# A nanobody against Mycobacterium tuberculosis acyl-CoA synthetase

The target is acyl-CoA synthetase from Mycobacterium tuberculosis: MVRTARGMVYTEPVTNALGLITGVDLAVTYGVLVRGRHVAVSAVTLLPGATITAADLTEAVASMPVGLGPDIVHVVPQLTLSGTYRPTVSALRANGIPKAGRQAWYFNSGGNEYRRLTPAVRTELTGQHRRGNA

The starting nanobody, numbered sequentially along its chain: QVQLVETGGGLVQAGGSLRLSCAASGNISSIRIMGWFRQAPGKQRELVAAIKRDGTAGYADSVKGRFTISRDNTKGSVYLQMNSLKPEDTAVYYCAAALEGYSLRRADYWGRGTQVTVSS

Predicted starting complex, target first:
């Protein structure tokens, strides 16, 4: 599980919900530590030719019987999840908050929906404008 | 261990059809997803179609509407029906399989390939 500013995110239910989206191949959900608080991130791979939208993510999370969805979702080209020592998950976690772009989304609590992850939102999440602030 | 053997390649005129087969043997119950890649001379290998155990399939944009992938989970076989073939589809076609916890692009199991040649 991941303790976020919005509450507890349970990784297995989220991963299962994202895996039910048509076009998703594989998903993983992990926590990223940012300024003393965890952000829940899901990485997904896609079937060939597939795309996913903010609406697909919003509907998938809304369909969960209980619990919160991830703060961030992004598409990655590949995943390997077997074993606790596989570097793919460690590299994803170490890279922190995903880059803004067409294949990354954040959860907007005000609208109760996913939206495209923008550079401004990413900067706010990482606190880059507050560099050096202990 | 999993072994994959492709059949069904050959020479065909543009507009024609071919059906590729991929027979899997060994520990086939562990296969989560199978797919077809292709590689033309001097080009990078590309994923053209994939199918999960539950029958959910995806297709590269270049083949959507022309190619159909199907799977027989009991036999561990995967098929690629290729219709309306174009010279651009000329390539060696490879079958690939991924186990639990692996995306197909990280597959460890590959066939030797079968040549498909589409003449204009």
């Amino acid at each position: 599980m991941v303790r976020t500013a919005r509450g507890m995110v349970y990784t297995e239910p989220v991963t299962n919900a994202l895996g039910l989206i048509t076009g998703v191949d594989l998903a993983v959900t992990y926590g990223v530590l940012v300024r003393g608080r965890h952000v829940a991130v899901s990485a997904v791979t896609l079937l060939p030719g597939a795309t996913i939208t903010a609406a697909d993510l919003t509907e998938a999370v809304a369909s969960m019987p209980v619990g919160l969805g991830p703060d961030i979702v992004h598409v990655v080209p590949q995943l390997t999840l077997s074993g606790t020592y596989r570097p793919t998950v460690s590299a994803l976690r170490a890279n922190g908050i995903p880059k803004a772009g067409r294949q990354a989304w954040y959860f907007n609590s005000g609208g109760n929906e996913y939206r495209r992850l923008t550079p401004a939102v990413r900067t706010e999440l990482t606190g880059q404008h507050r560099r050096g602030n202990a | 261990q999993v072994q994959l053997v492709e059949t069904g390649g050959g020479l065909v005129q543009a507009g024609g059809s071919l059906r590729l087969s991929c027979a899997a043997s060994g520990n086939i119950s562990s296969i989560r997803i199978m797919g077809w890649f292709r590689q033309a001379p001097g080009k990078q290998r590309e994923l053209v179609a994939a199918i999960k155990r539950d029958g959910t399939a995806g297709y590269a944009d270049s083949v959507k509407g022309r190619f159909t992938i199907s799977r027989d989970n009991t036999k561990g076989s995967v098929y690629l029906q290729m219709n309306s073939l174009k010279p651009e589809d000329t390539a060696v076609y490879y079958c690939a399989a991924a186990l639990e916890g692996y995306s197909l692009r990280r597959a460890d199991y590959w066939g030797r390939g079968t040549q498909v040649t589409v003449s204009s």

All structures and binding outcomes here are computational predictions, and none has been measured.

## CDR3 near the target's Gln78

The first design carries p.Arg105Glu in CDR3, and the predicted effect is strongly negative. Arg105 only grazes the target's Leu46, Pro77 and Gln78, yet with glutamate no reliable pose emerges. Reversing the charge may be the problem, though such light contacts do not explain the loss.

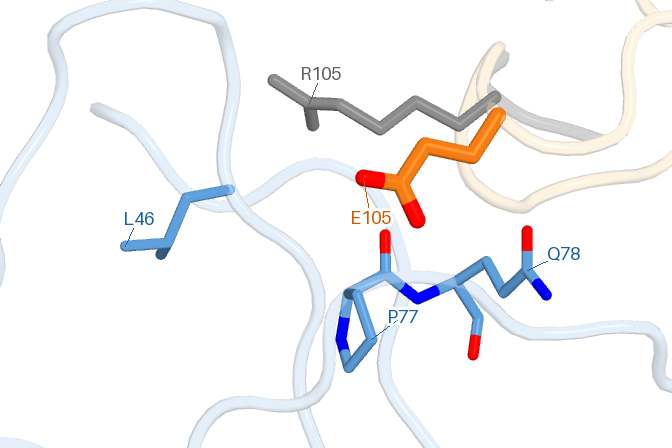
The p.Arg105Glu swap on the earlier pose near Leu46, Pro77 and Gln78, with the old side chain gray, the new one orange and target residues blue. In every panel, a dashed line is a polar contact in that particular model; the description keeps to bonds found in a majority of the models.

Next door, p.Arg106Asn has a positive predicted effect. Asparagine rests against the target's Gln78 as arginine does, and adds a hydrogen bond to the Leu79 backbone. A short amide seems well placed to reach that main chain, and the design gains even though the binder's Tyr102 loses its hydrogen bond to Ser82. This becomes the working design.

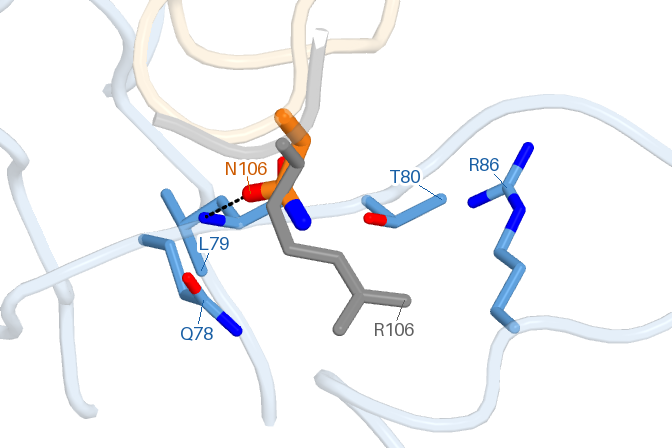
The p.Arg106Asn swap with the target's Gln78, Leu79, Thr80 and Arg86.

## Small residues in CDR2 and CDR3

For p.Ala50Pro in CDR2, the prediction is sharply negative. Ala50 lies against the target's Pro48, whereas the proline variant finds no dependable pose. Proline removes a backbone NH and restricts the chain, which probably disturbs the strand presenting this surface.

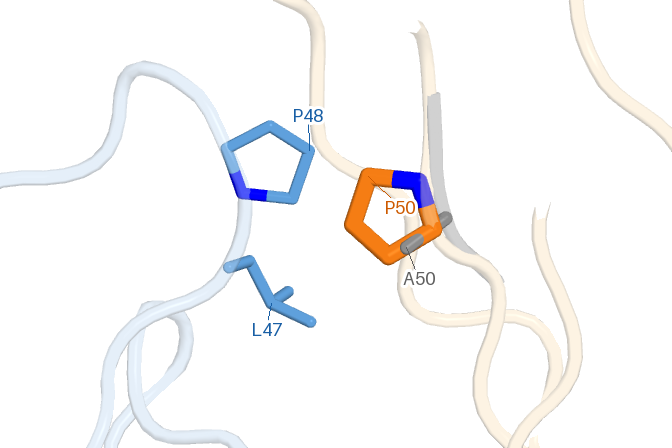
The p.Ala50Pro swap on the earlier pose, beside the target's Leu47 and Pro48.

In CDR3, p.Gly101Ala has a large negative predicted effect. Gly101 hydrogen-bonds main chain to main chain with the target's Leu81, and adding just a methyl group leaves no convincing complex. The pairing may need glycine's small size or its unusual backbone freedom.

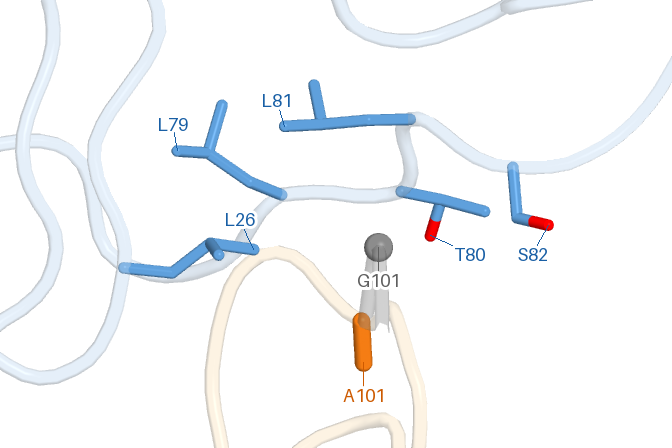
The p.Gly101Ala swap on the earlier pose, with the target's Leu26 and Leu79 through Ser82.

Back in CDR2, p.Gly58Asp comes out strongly negative in the prediction. Glycine scarcely meets the target's Leu47 and Pro48, while aspartate presses on Thr22 and Leu47 and the pose shifts. The binder's Ile33 and Leu47 now touch the target's Leu47, and its Lys52 trades that residue for Leu20. However, the binder's Ala50 and Tyr59 lose their packing and backbone bond, respectively, with Pro48. The new contacts apparently cannot replace the original seating.

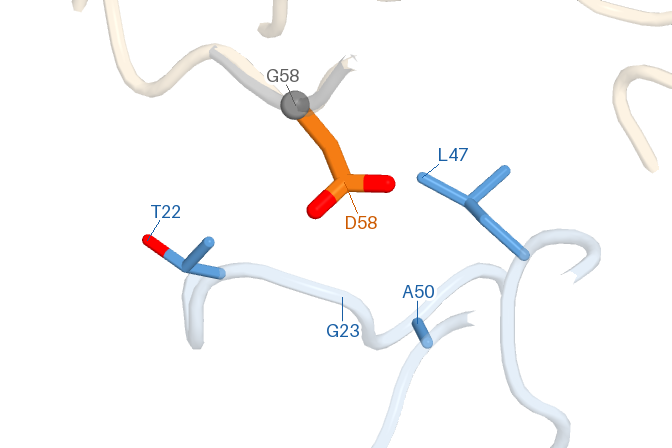
The p.Gly58Asp swap with the old binder laid onto the new pose, near the target's Thr22, Gly23, Leu47 and Ala50.

With p.Gly58Ser, the predicted effect is again heavily negative. Locally serine looks attractive, packing against the target's Leu47 and Pro48 and hydrogen-bonding to the Pro48 backbone. Elsewhere, though, the binder's Lys64 stops packing against Gly49 and its Asn106 loses the bond to Leu79. Even a small side chain here seems to be accommodated at the expense of other contacts.

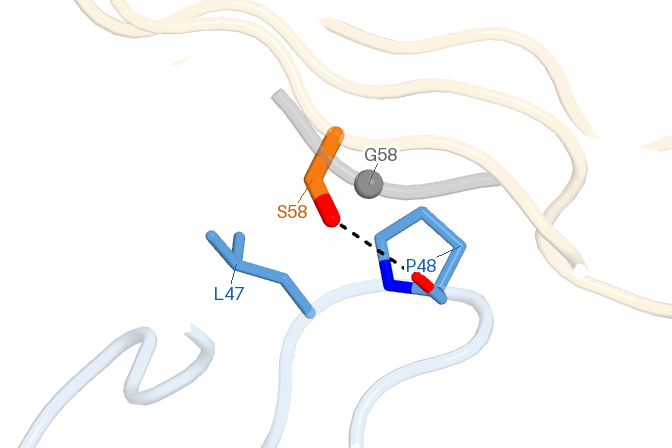
The p.Gly58Ser swap beside the target's Leu47 and Pro48.

The p.Gly101Asp design is predicted to have a severely negative effect. In place of glycine's backbone pairing with the target's Leu81, there is no trustworthy pose. Since neutral alanine does the same, the likelier cause is having a side chain at all, rather than its charge.

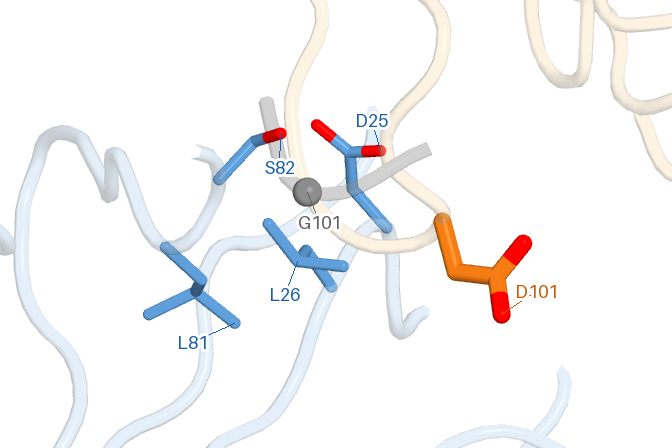
The p.Gly101Asp swap on the earlier pose, with the target's Asp25, Leu26, Leu81 and Ser82.

## The middle of CDR3 and the CDR2 backbone

The CDR3 swap p.Leu104Ile gives a positive predicted effect. Isoleucine keeps leucine's backbone hydrogen bond to the target's Asp25 and also packs against that residue. Branching closer to the main chain may put its carbon atoms within reach or steady the loop. The working design now carries Ile104 along with Asn106.

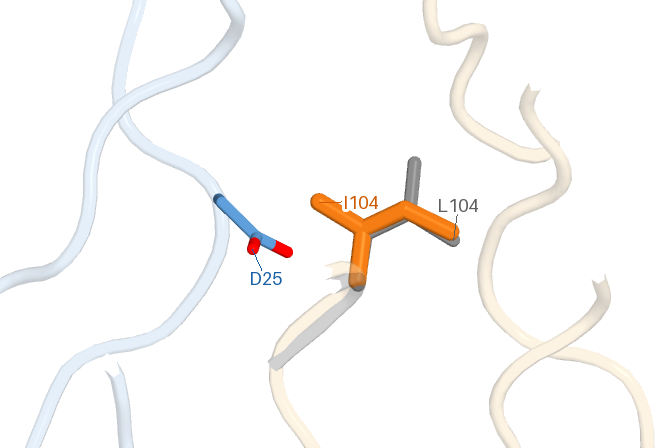
The p.Leu104Ile swap beside the target's Asp25.

From there, p.Ile104Asn is strongly negative in its predicted effect. The nanobody adopts a different pose, in which the bond and packing with the target's Asp25 are gone and asparagine merely brushes Gln78. A hydrophobic side chain may be needed to hold this stretch of CDR3 in shape.

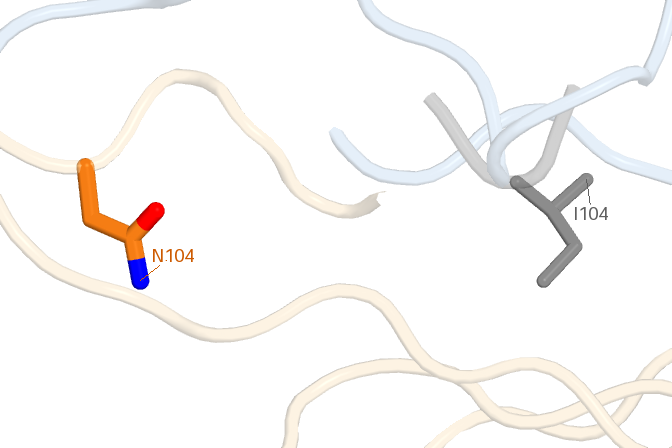
The p.Ile104Asn swap, with the old binder laid onto the new pose and no target residue close enough to draw.

A large negative effect is predicted for p.Ser103Tyr. Serine nestles among the target's Leu26, Thr45 and Leu79, and its bonds to the Leu79 backbone include a main-chain pairing. Tyrosine keeps the packing, reaches Gln78 and still bonds to Leu79, but that pairing disappears and the pose shifts. The binder's Gly101 also loses its bond with Leu81, while its Arg32 and Lys64 stop packing against Asp25 and Gly49, respectively. The ring probably pushes the loop off its backbone partners.

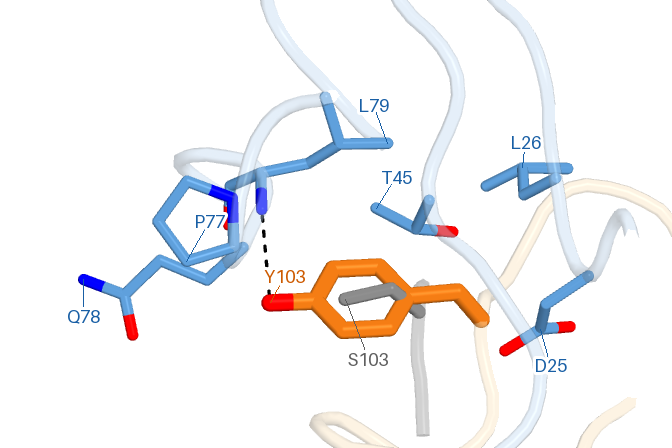
The p.Ser103Tyr swap among the target's Asp25, Leu26, Thr45 and Pro77 through Leu79.

In CDR2, p.Tyr59Ser is predicted to be essentially neutral. Tyr59 makes main-chain hydrogen bonds with the target's Pro48 and Gly49, and serine retains the link to Pro48. This position appears to work through its backbone, with little need for the ring. The working design keeps tyrosine.

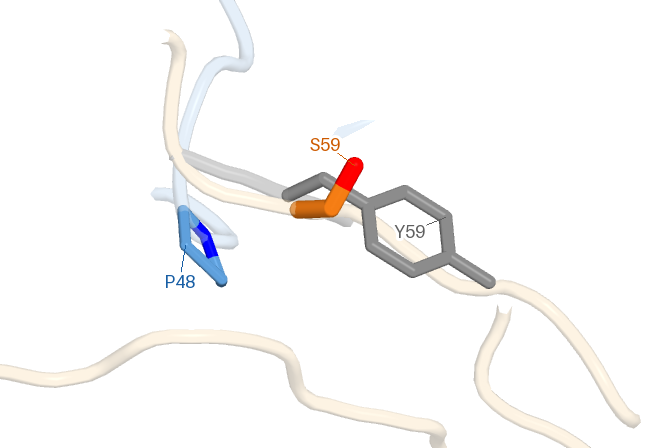
The p.Tyr59Ser swap beside the target's Pro48.

For p.Ser103Thr the predicted effect is negative, though less so than for tyrosine. Threonine still packs against the target's Leu26 and Leu79, but loses serine's contact with Thr45 and its hydrogen bonding to Leu79. The binder's Asn106 lets go of the Leu79 backbone too. Keeping a hydroxyl is not enough, and the site seems too snug for an extra methyl.

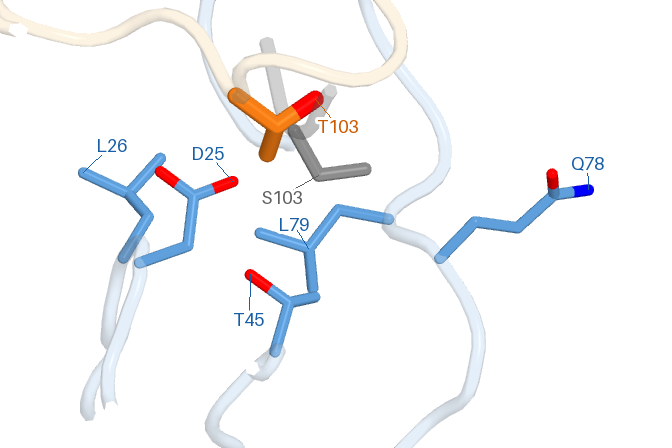
The p.Ser103Thr swap with the target's Asp25, Leu26, Thr45, Gln78 and Leu79.

The prediction for p.Ile104Ser is steeply negative. Where isoleucine bonds to and packs against the target's Asp25, serine makes no lasting contact, and the nanobody sits in a different pose. Together with asparagine, this suggests that a small polar residue cannot support the loop as leucine or isoleucine does.

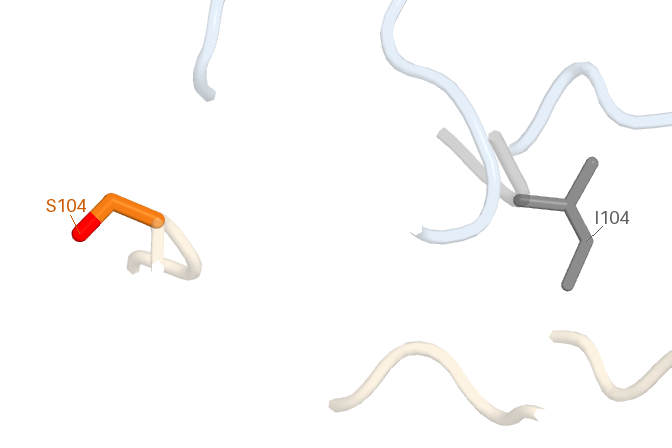
The p.Ile104Ser swap, with the old binder laid onto the new pose and no target residue near enough to show.

## CDR2 and CDR1

With p.Gly58Met, the computed effect is strongly negative. Glycine sits just at the edge of the target's Leu47 and Pro48, and methionine yields no credible pose despite those hydrophobic neighbours. Acidic, small polar and hydrophobic replacements all fare badly, which points to a lack of room or a backbone shape that needs glycine.

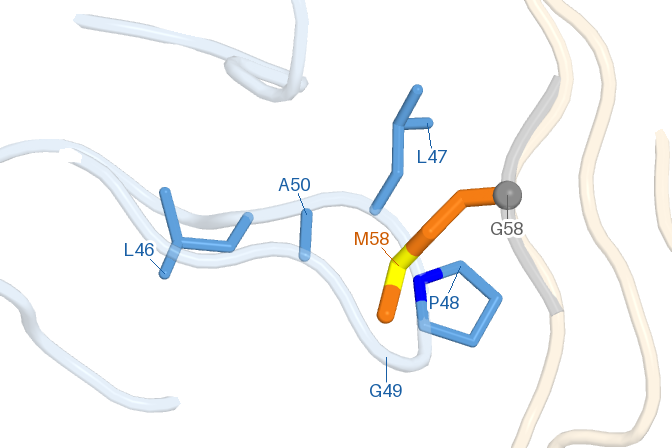
The p.Gly58Met swap on the earlier pose, along the target's Leu46 through Ala50.

Also in CDR2, p.Lys52Tyr brings a large negative predicted effect. Lys52 lies against the target's Leu47 and hydrogen-bonds to the backbones of Gly19 and Val24, while tyrosine gives no reliable complex. A flexible chain tipped with an amino group suits backbone carbonyls, and a rigid ring presumably cannot reach them in the same way.

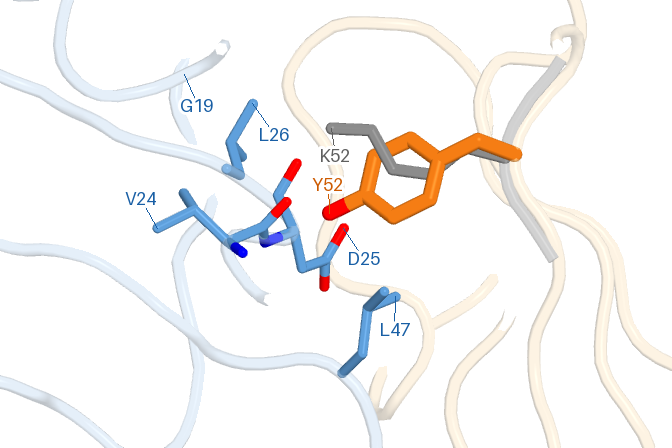
The p.Lys52Tyr swap on the earlier pose, with the target's Gly19, Val24, Asp25, Leu26 and Leu47.

In CDR1, the predicted effect of p.Arg32Tyr is deeply negative. Arginine forms a salt bridge with the target's Asp25, bonds to its backbone and packs against both Asp25 and Leu26, whereas tyrosine only skims Asp25. The binder's Arg105 takes up a salt bridge with Asp25 and its Ser103 gains a hydrogen bond there. Meanwhile Ser103 leaves the target's Thr45, Gly101 loses its bond with Leu81, and Lys64 stops packing against Gly49. Supplying the charge from elsewhere apparently does not restore the fit.

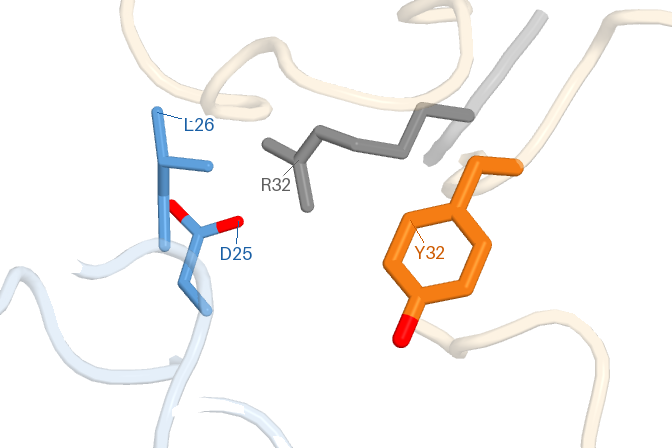
The p.Arg32Tyr swap beside the target's Asp25 and Leu26.

The CDR2 swap p.Tyr59Leu makes no appreciable predicted difference. Like serine, leucine keeps the main-chain bond with the target's Pro48 and drops the one with Gly49, again suggesting that the side chain matters little. Tyrosine stays in the working design.

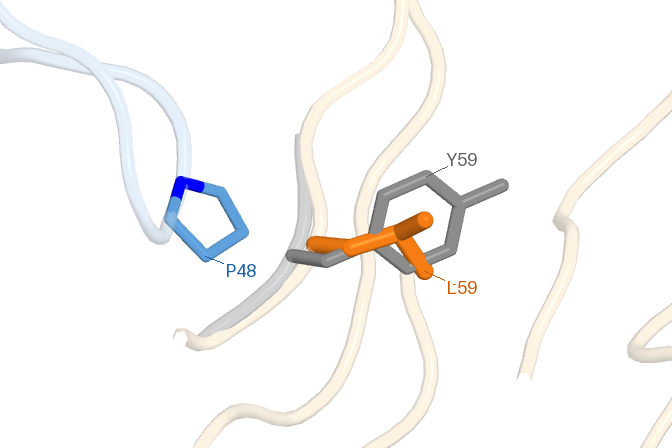
The p.Tyr59Leu swap beside the target's Pro48.

## What this target wants

The best design is p.Leu104Ile/p.Arg106Asn, with a confidently modelled interface and a large positive predicted effect relative to the start: QVQLVETGGGLVQAGGSLRLSCAASGNISSIRIMGWFRQAPGKQRELVAAIKRDGTAGYADSVKGRFTISRDNTKGSVYLQMNSLKPEDTAVYYCAAALEGYSIRNADYWGRGTQVTVSS

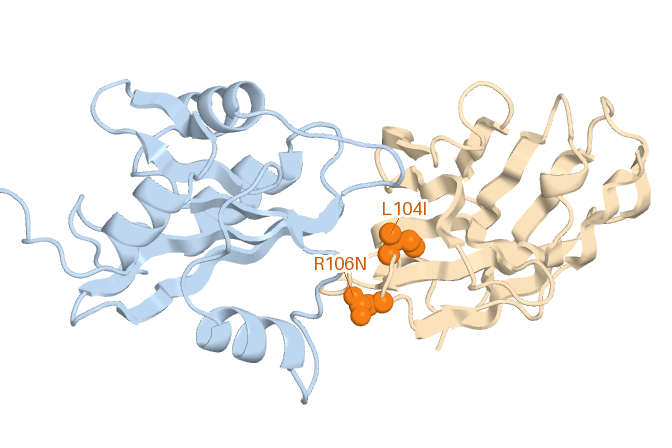
The final complex, with the target pale blue, the binder pale orange and the side chains that differ from the start as orange spheres.

The predictions favor a binder that fits closely against the target's exposed backbone. In CDR3, that means Gly101 pairing with the target's Leu81, a small Ser103 pairing with Leu79, and the short amide of Asn106 reaching the same Leu79 backbone. Position 104, beside the target's Asp25, is best hydrophobic, with isoleucine ahead of leucine.

They also favor long, basic side chains at binder positions 32 and 52: arginine for the target's Asp25, and lysine for the backbones of Gly19 and Val24. Around the target's Pro48, the binder does best keeping Ala50 and Gly58, while position 59 contributes its backbone and accepts tyrosine, serine or leucine.

The changes to avoid, on these predictions, are side chains at 58 or 101, extra bulk at 103, small polar residues at 104, proline at 50, tyrosine at 32 or 52, and glutamate at 105. A new local contact is a poor trade when it comes with the loss of backbone hydrogen bonds elsewhere.